# Side-chain replacements in a minibinder against an Mth938-like protein

A binder at this site must cover a hydrophobic surface that is interrupted by exposed backbone and bordered by charged side chains. The chemical problem is to bury the nonpolar parts without stranding the polar ones. The target is a bacterial Mth938-like domain-containing protein, and the binder is a 70-residue, three-helix miniprotein. All structures and binding outcomes here are computed predictions, with no affinity measurements behind them.

Target sequence: MQIAQDTDDSFYKIKCYEKSHIQINEMNYDTSLILSPEKLIAPWEVDLQKLSVHDFELIQALNPKIFLLGTGEKALLPPADIINFFLKLKIGIEFMTTAAACRTFNVLASEKRKVVAGLII

Starting binder sequence: NLVTEVAKEIMKKLQEDPELLEAFKEQAEESLEIGEKAYKEALKNGESTSEAGIQLMLFGAIYRMFKKSQ

Predicted structure:
């Protein structure tokens, strides 16, 4: 019996990702954004070339256990001070392509994990 | 090597803060689990898995540096 979708209490689900567009539920977004199972923040004003801790401070208020950072078309290593910021907060940071982050978010949210994704496009 | 340079910066902070070190140890196991999930999803969607492992390479480098300094 397949009932996983019916028992999933995540309000936001990522339907698809293409290079400069993310479809969440029935809406398309063409900016970077922050997403949890219950909240969407768009646009996320972030510049992949100039990442700073300030860009991530709002994640603390969302209080996730896991933060997924989608770094665009290629998986990129964020600066160490960002990694240390999340370590100090006891938030696990994972960085991967934005496409991978979208799929991983859906999996973790369906498992009812406390996950937030920062998706850069 | 950028991974090695980032690992050195993080290792310096871990040596200064025992609570941060414990957080790092806890996160390494969870990172492996999450990485495996991401890998499985890429396979299911017929997508490249070549981006896998950068996080594990980083945590592995930090762990090796930490053990060597003991």

Each step alters the parent sequence, meaning the best design up to that point. Replacements are always made in the binder.

## Step 1: A to M at position 38

Binder A38, in helix 2, only grazes target T104. Methionine is expected to hurt, and the parent sequence stands. The complex can no longer be modelled reliably, perhaps because a long side chain lacks room here.

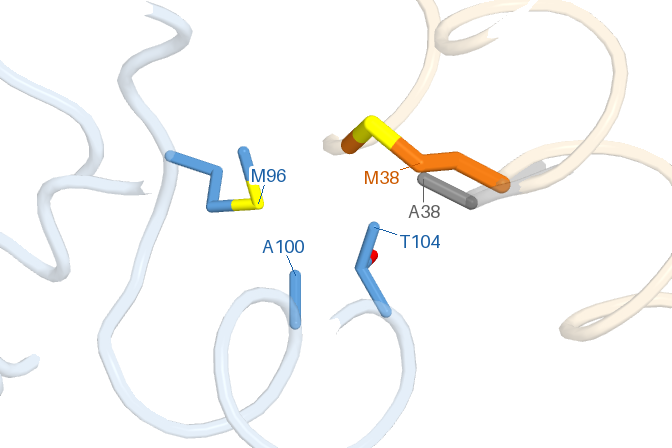
A to M at position 38 near target M96, A100 and T104, with the old side chain gray, the new one orange and target residues blue. Here and below, any dashes link polar atoms that lie close in one sampled model; the discussion ignores those that don't recur across predictions.

## Step 2: Q to H at position 27

In helix 2, binder Q27 rests against target G92. Predicted affinity is essentially unchanged with histidine, which is not kept. The ring meets the same glycine and apparently adds nothing useful.

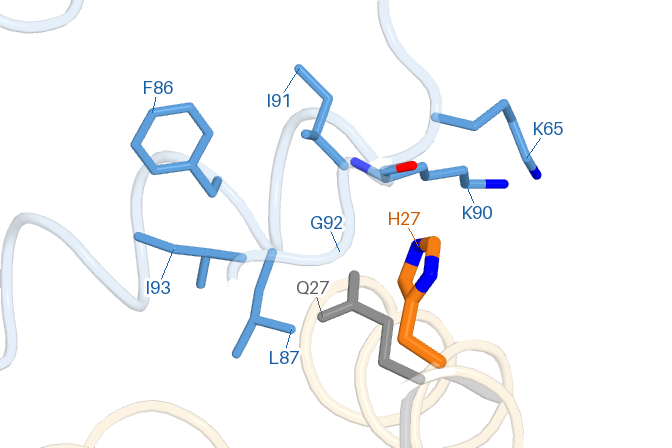
Q to H at position 27, with target K65, L87, K90, I91 and G92.

## Step 3: S to L at position 31

Binder S31, midway along helix 2, forms a hydrogen bond with target E94. The leucine variant is expected to be a stronger binder and becomes the parent sequence. L31 gives up that bond and lies against target G92 and E94. Glycine leaves the strand surface open, and covering it with a nonpolar group probably repays the loss.

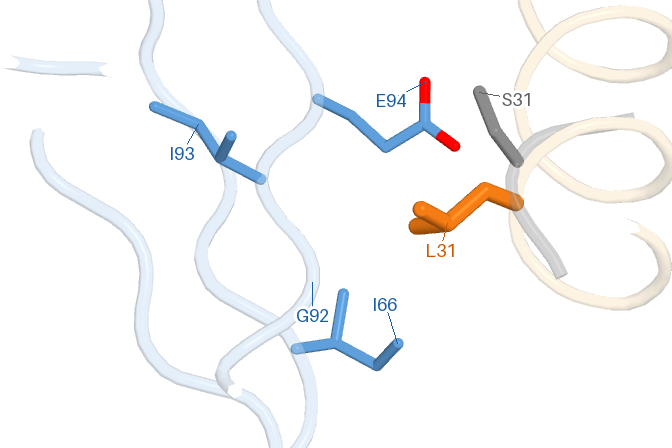
S to L at position 31, with target I66, G92, I93 and E94.

## Step 4: L to K at position 20

Binder L20, early in helix 2, contacts target L87 and K88. Lysine is predicted to be severely damaging and is discarded. No dependable binding arrangement emerges. A likely cause is the loss of leucine's close nonpolar fit, compounded by positive charge beside target K88.

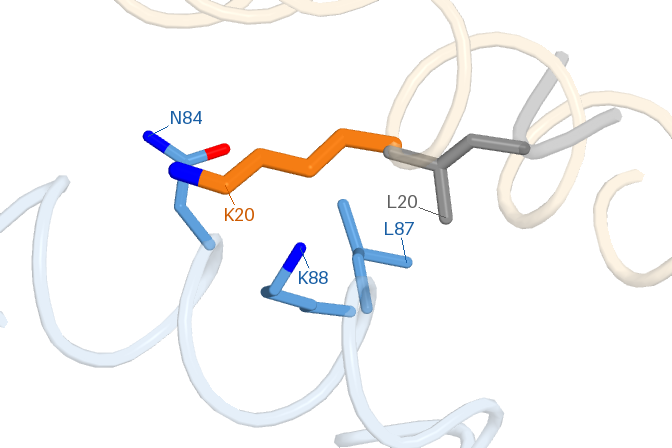
L to K at position 20, with target N84, L87 and K88.

## Step 5: L to A at position 31 and Q to R at position 55

Binder L31 covers target G92 and E94. Binder Q55, in helix 3, lies along target E94 and F95, hydrogen bonding to E94 and the I93 backbone. Predicted affinity decreases sharply, so neither replacement is kept. The binder's placement becomes uncertain. Lost packing and a crowded arginine are both plausible causes, which this step cannot separate.

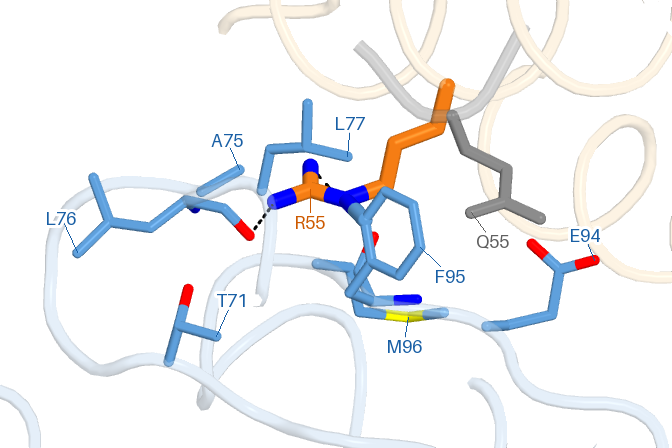
Q to R at position 55, with target residues including L77, E94, F95 and M96.

## Step 6: L to W at position 2

At the start of helix 1, binder L2 touches target L77. Tryptophan is expected to hurt considerably and is dropped. The model gives no convincing complex. The large indole may not fit, although the contacts do not explain so great an effect.

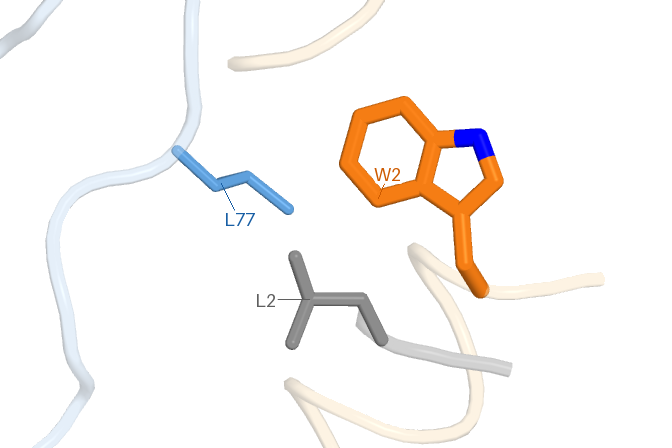
L to W at position 2, with target L77.

## Step 7: E to Q at position 51 and Q to N at position 55

Both positions lie in helix 3. Binder E51 contacts target K74, while binder Q55 lies along target E94 and F95, hydrogen bonding to E94 and the I93 backbone. The pair is predicted to be advantageous and is carried forward. Q51 only brushes target K74, A75 and T97. N55 retains the bond to target E94 and switches its backbone partner to F95. The shorter amide may suit the strand better, but this step cannot apportion the credit.

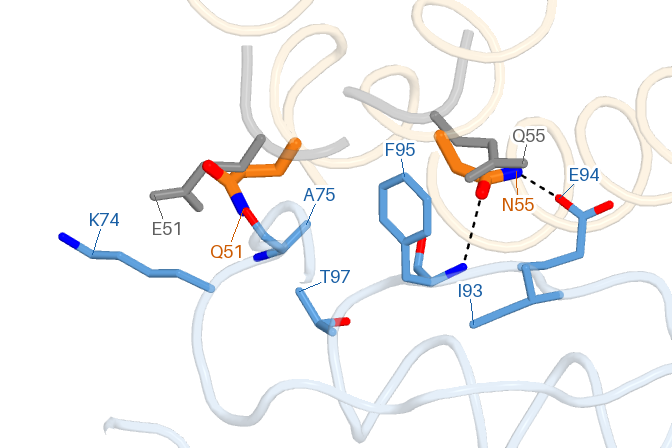
E to Q at position 51 and Q to N at position 55, with target K74, A75, I93, E94, F95 and T97.

## Step 8: F to L at position 24 and F to R at position 59

Binder F24, in helix 2, meets target L87, and binder F59, in helix 3, meets target I83 and F95. The result is expected to be a much weaker binder, leaving the parent sequence in place. No reliable complex is obtained. Shrinking one hydrophobic side chain or introducing charge into a nonpolar patch could each be responsible.

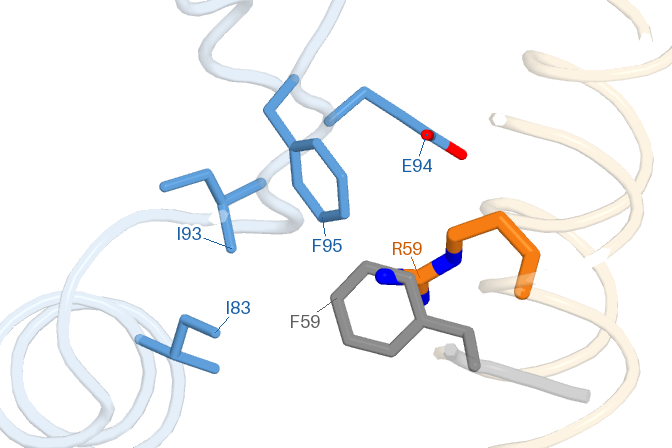
F to R at position 59, with target I83, I93, E94 and F95.

## Step 9: N to D at position 45

Binder N45, at the end of helix 2, sits against target R103. Predicted affinity increases with aspartate, which is retained. D45 forms a salt bridge with that arginine, while binder E47 loses its own. A negative charge added with little change of shape probably makes D45 the better-placed partner.

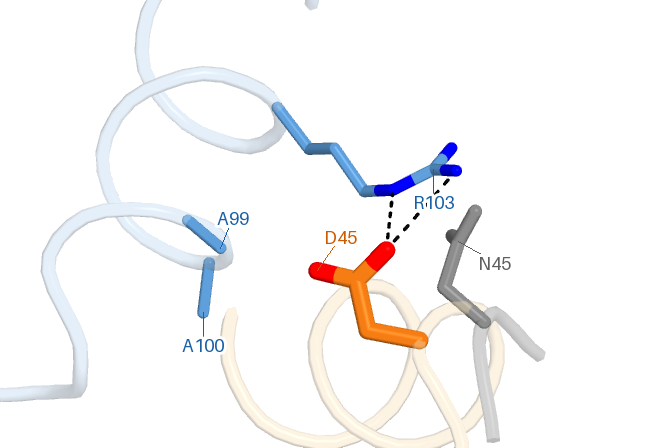
N to D at position 45, with target A99, A100 and R103.

## Step 10: Q to K at position 27

Binder Q27 now touches target K90 and hydrogen bonds to the backbone of target L87, I91 and G92. Lysine is expected to help and joins the parent sequence. K27 bonds to the backbone of target K65 and K90 and lies along L87, K90 and I91. Its long chain and terminal amine seem to reach backbone carbonyls in a way that glutamine and histidine do not.

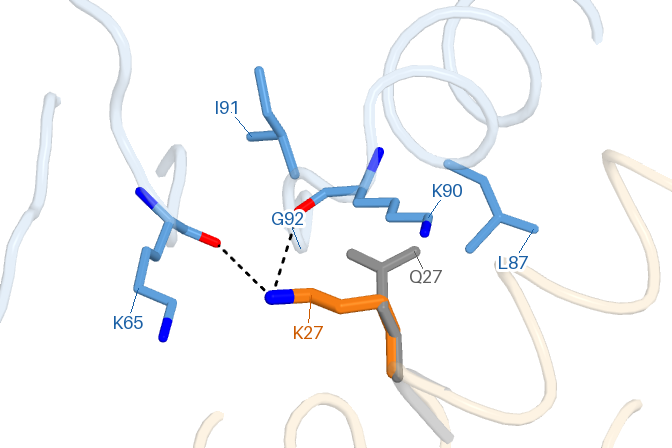
Q to K at position 27, with target K65, L87, K90, I91 and G92.

## Step 11: L to Y at position 20

Binder L20 at this stage contacts target N84, L87 and K88. With tyrosine, predicted affinity decreases steeply, so leucine stays. Y20 keeps these neighbors and even hydrogen bonds to target N84, so the contacts do not explain the loss. Taken with the lysine result, it suggests a preference for a compact aliphatic group.

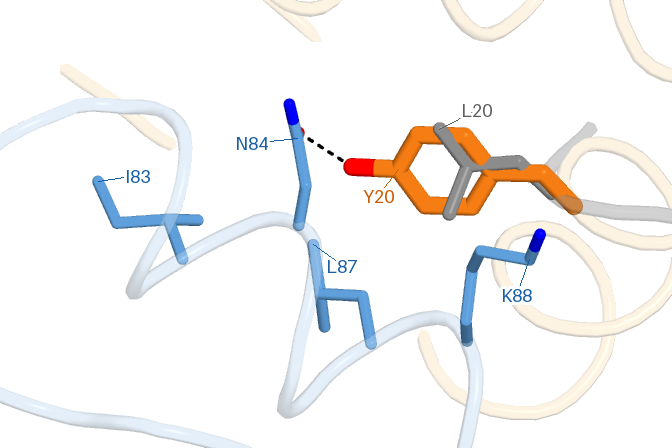
L to Y at position 20, with target I83, N84, L87 and K88.

## Step 12: E to G at position 19

Binder E19, near the start of helix 2, leans on target K88. Glycine is predicted to be tolerated but brings no clear gain and is not adopted. G19 has no persistent target partner, implying that this peripheral contact contributes little.

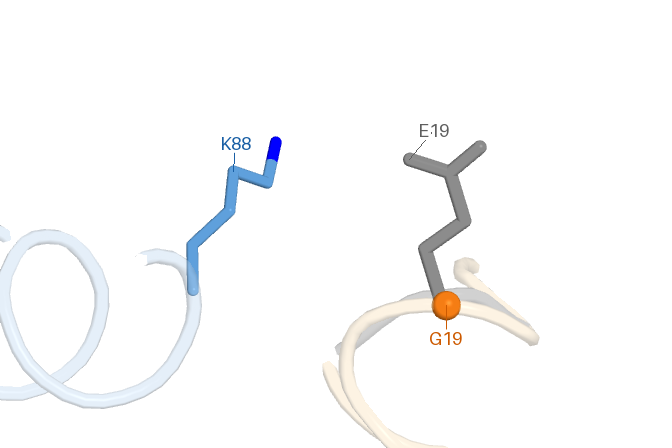
E to G at position 19, with target K88.

## Step 13: E to N at position 41

Binder E41, in helix 2, lies against target R103 and V107. Asparagine is predicted to be highly damaging and is set aside. N41 still touches target R103 and hydrogen bonds to T104, but loses V107. The new bond probably cannot make up for glutamate's reach and negative charge.

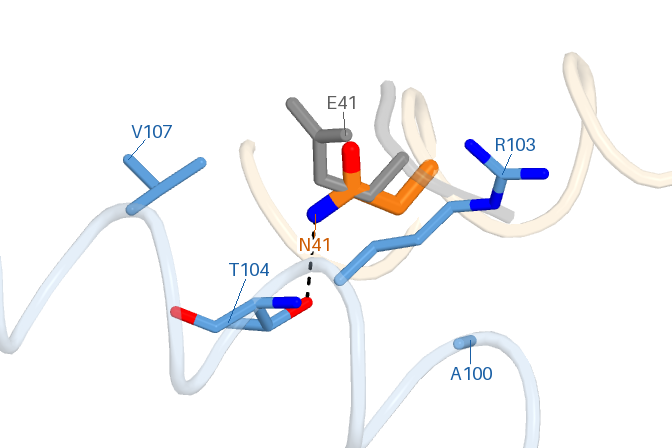
E to N at position 41, with target A100, R103, T104 and V107.

## Step 14: I to Q at position 54

In helix 3, binder I54 contacts target L77 and F95. Glutamine is expected to yield a stronger binder and is carried forward. Q54 leaves target L77, stays against F95 and hydrogen bonds to the A75 backbone. The position appears to border the hydrophobic patch, where an amide can satisfy exposed backbone while its methylenes still pack.

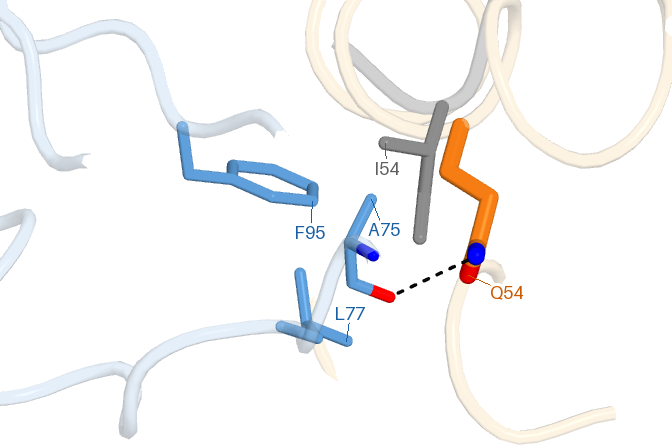
I to Q at position 54, with target A75, L77 and F95.

## Step 15: I to S at position 10

Binder I10, in helix 1, sits on target A80 and I83. Predicted affinity decreases with serine, and isoleucine remains. S10 scarcely reaches target A80, I83 and N84, probably leaving this largely nonpolar helix face poorly covered.

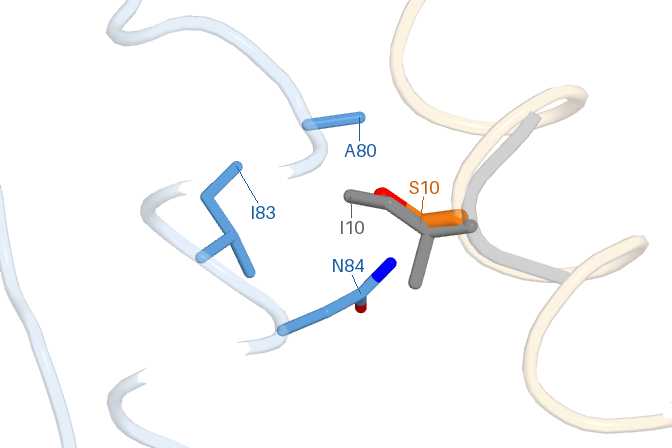
I to S at position 10, with target A80, I83 and N84.

## Step 16: E to R at position 41

Binder E41 contacts target V107 and R103, now forming a salt bridge with the latter. Arginine is expected to hurt greatly and is not kept. R41 loses those interactions and puts positive charge close to target R103. Repulsion is likely, and both replacements tried here point to the value of an acid.

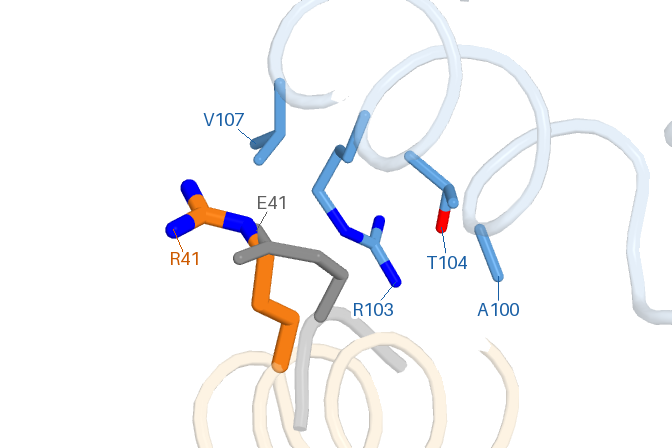
E to R at position 41, with target A100, R103, T104 and V107.

## Step 17: N to Q at position 55

Binder N55 lies along target E94 and F95, hydrogen bonding to E94 and the F95 backbone. Restoring glutamine is expected to give a far weaker binder, so asparagine stays. Q55 touches target F95 but loses the hydrogen bonds. An extra methylene seems to misplace the amide, suggesting that N55 contributed in step 7.

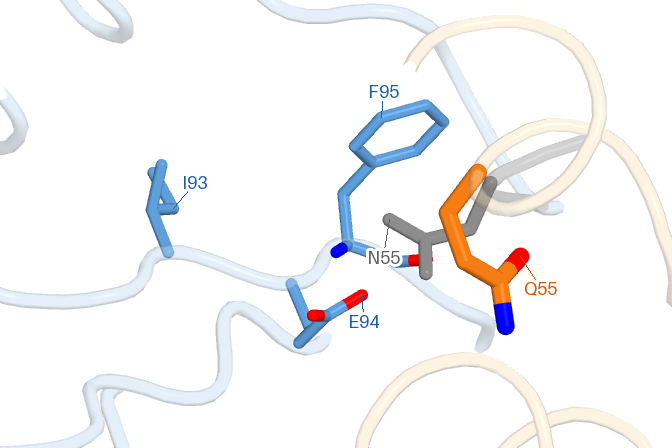
N to Q at position 55, with target I93, E94 and F95.

## Step 18: L to A at position 31

Binder L31 covers target G92. Alanine is predicted to be very damaging and is rejected. A31 only skims target E94, and binder I10, Q54 and F59 also lose contacts. Like serine, alanine appears too small to fill this space, and it could by itself account for the outcome of step 5.

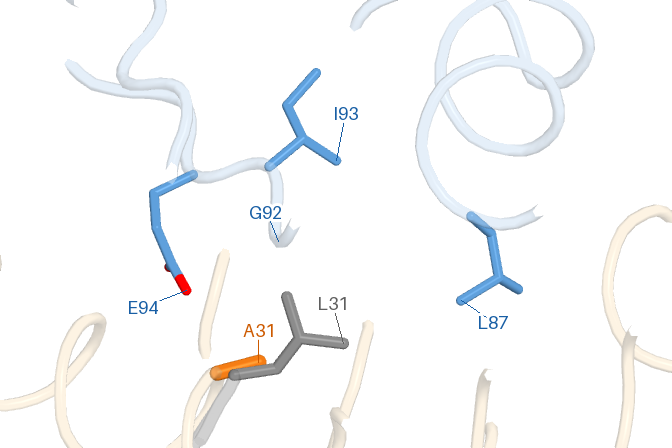
L to A at position 31, with target L87, G92, I93 and E94.

## The resulting design

The best design is the one reached in step 14, which differs from the start in carrying K27, L31, D45, Q51, Q54 and N55. Its interface is modelled with confidence, and it is expected to be a much stronger binder than the starting sequence.

Final binder sequence: NLVTEVAKEIMKKLQEDPELLEAFKEKAEELLEIGEKAYKEALKDGESTSQAGQNLMLFGAIYRMFKKSQ

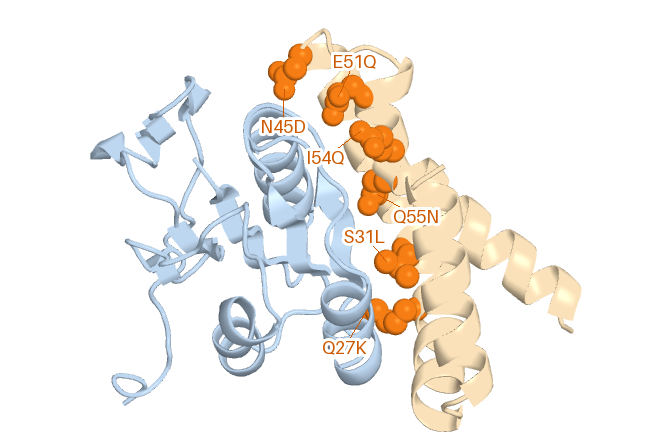
The final complex, with the target pale blue, the binder pale orange and side chains that differ from the start as orange spheres.

## What this target asks of a binder

The predictions favor well-fitted aliphatic side chains at the heart of the interface: binder L31 over target G92, L20 against target L87, and I10 on target A80 and I83. Binder F24 and F59 cover nearby nonpolar surface, though they were tested only together.

Where target backbone is exposed, the models favor polar groups of matching reach: binder K27 toward target K65 and K90, Q54 toward target A75, and N55 along target E94 and F95. Target R103 is best met by acids at binder positions 41 and 45. Position 19 appears permissive, and the separate value of binder Q51 is unresolved.

The predictions argue against small residues at binder positions 10 and 31, added bulk at 2 and 38, lysine or tyrosine at 20, a longer amide at 55, and loss or reversal of the charge at 41.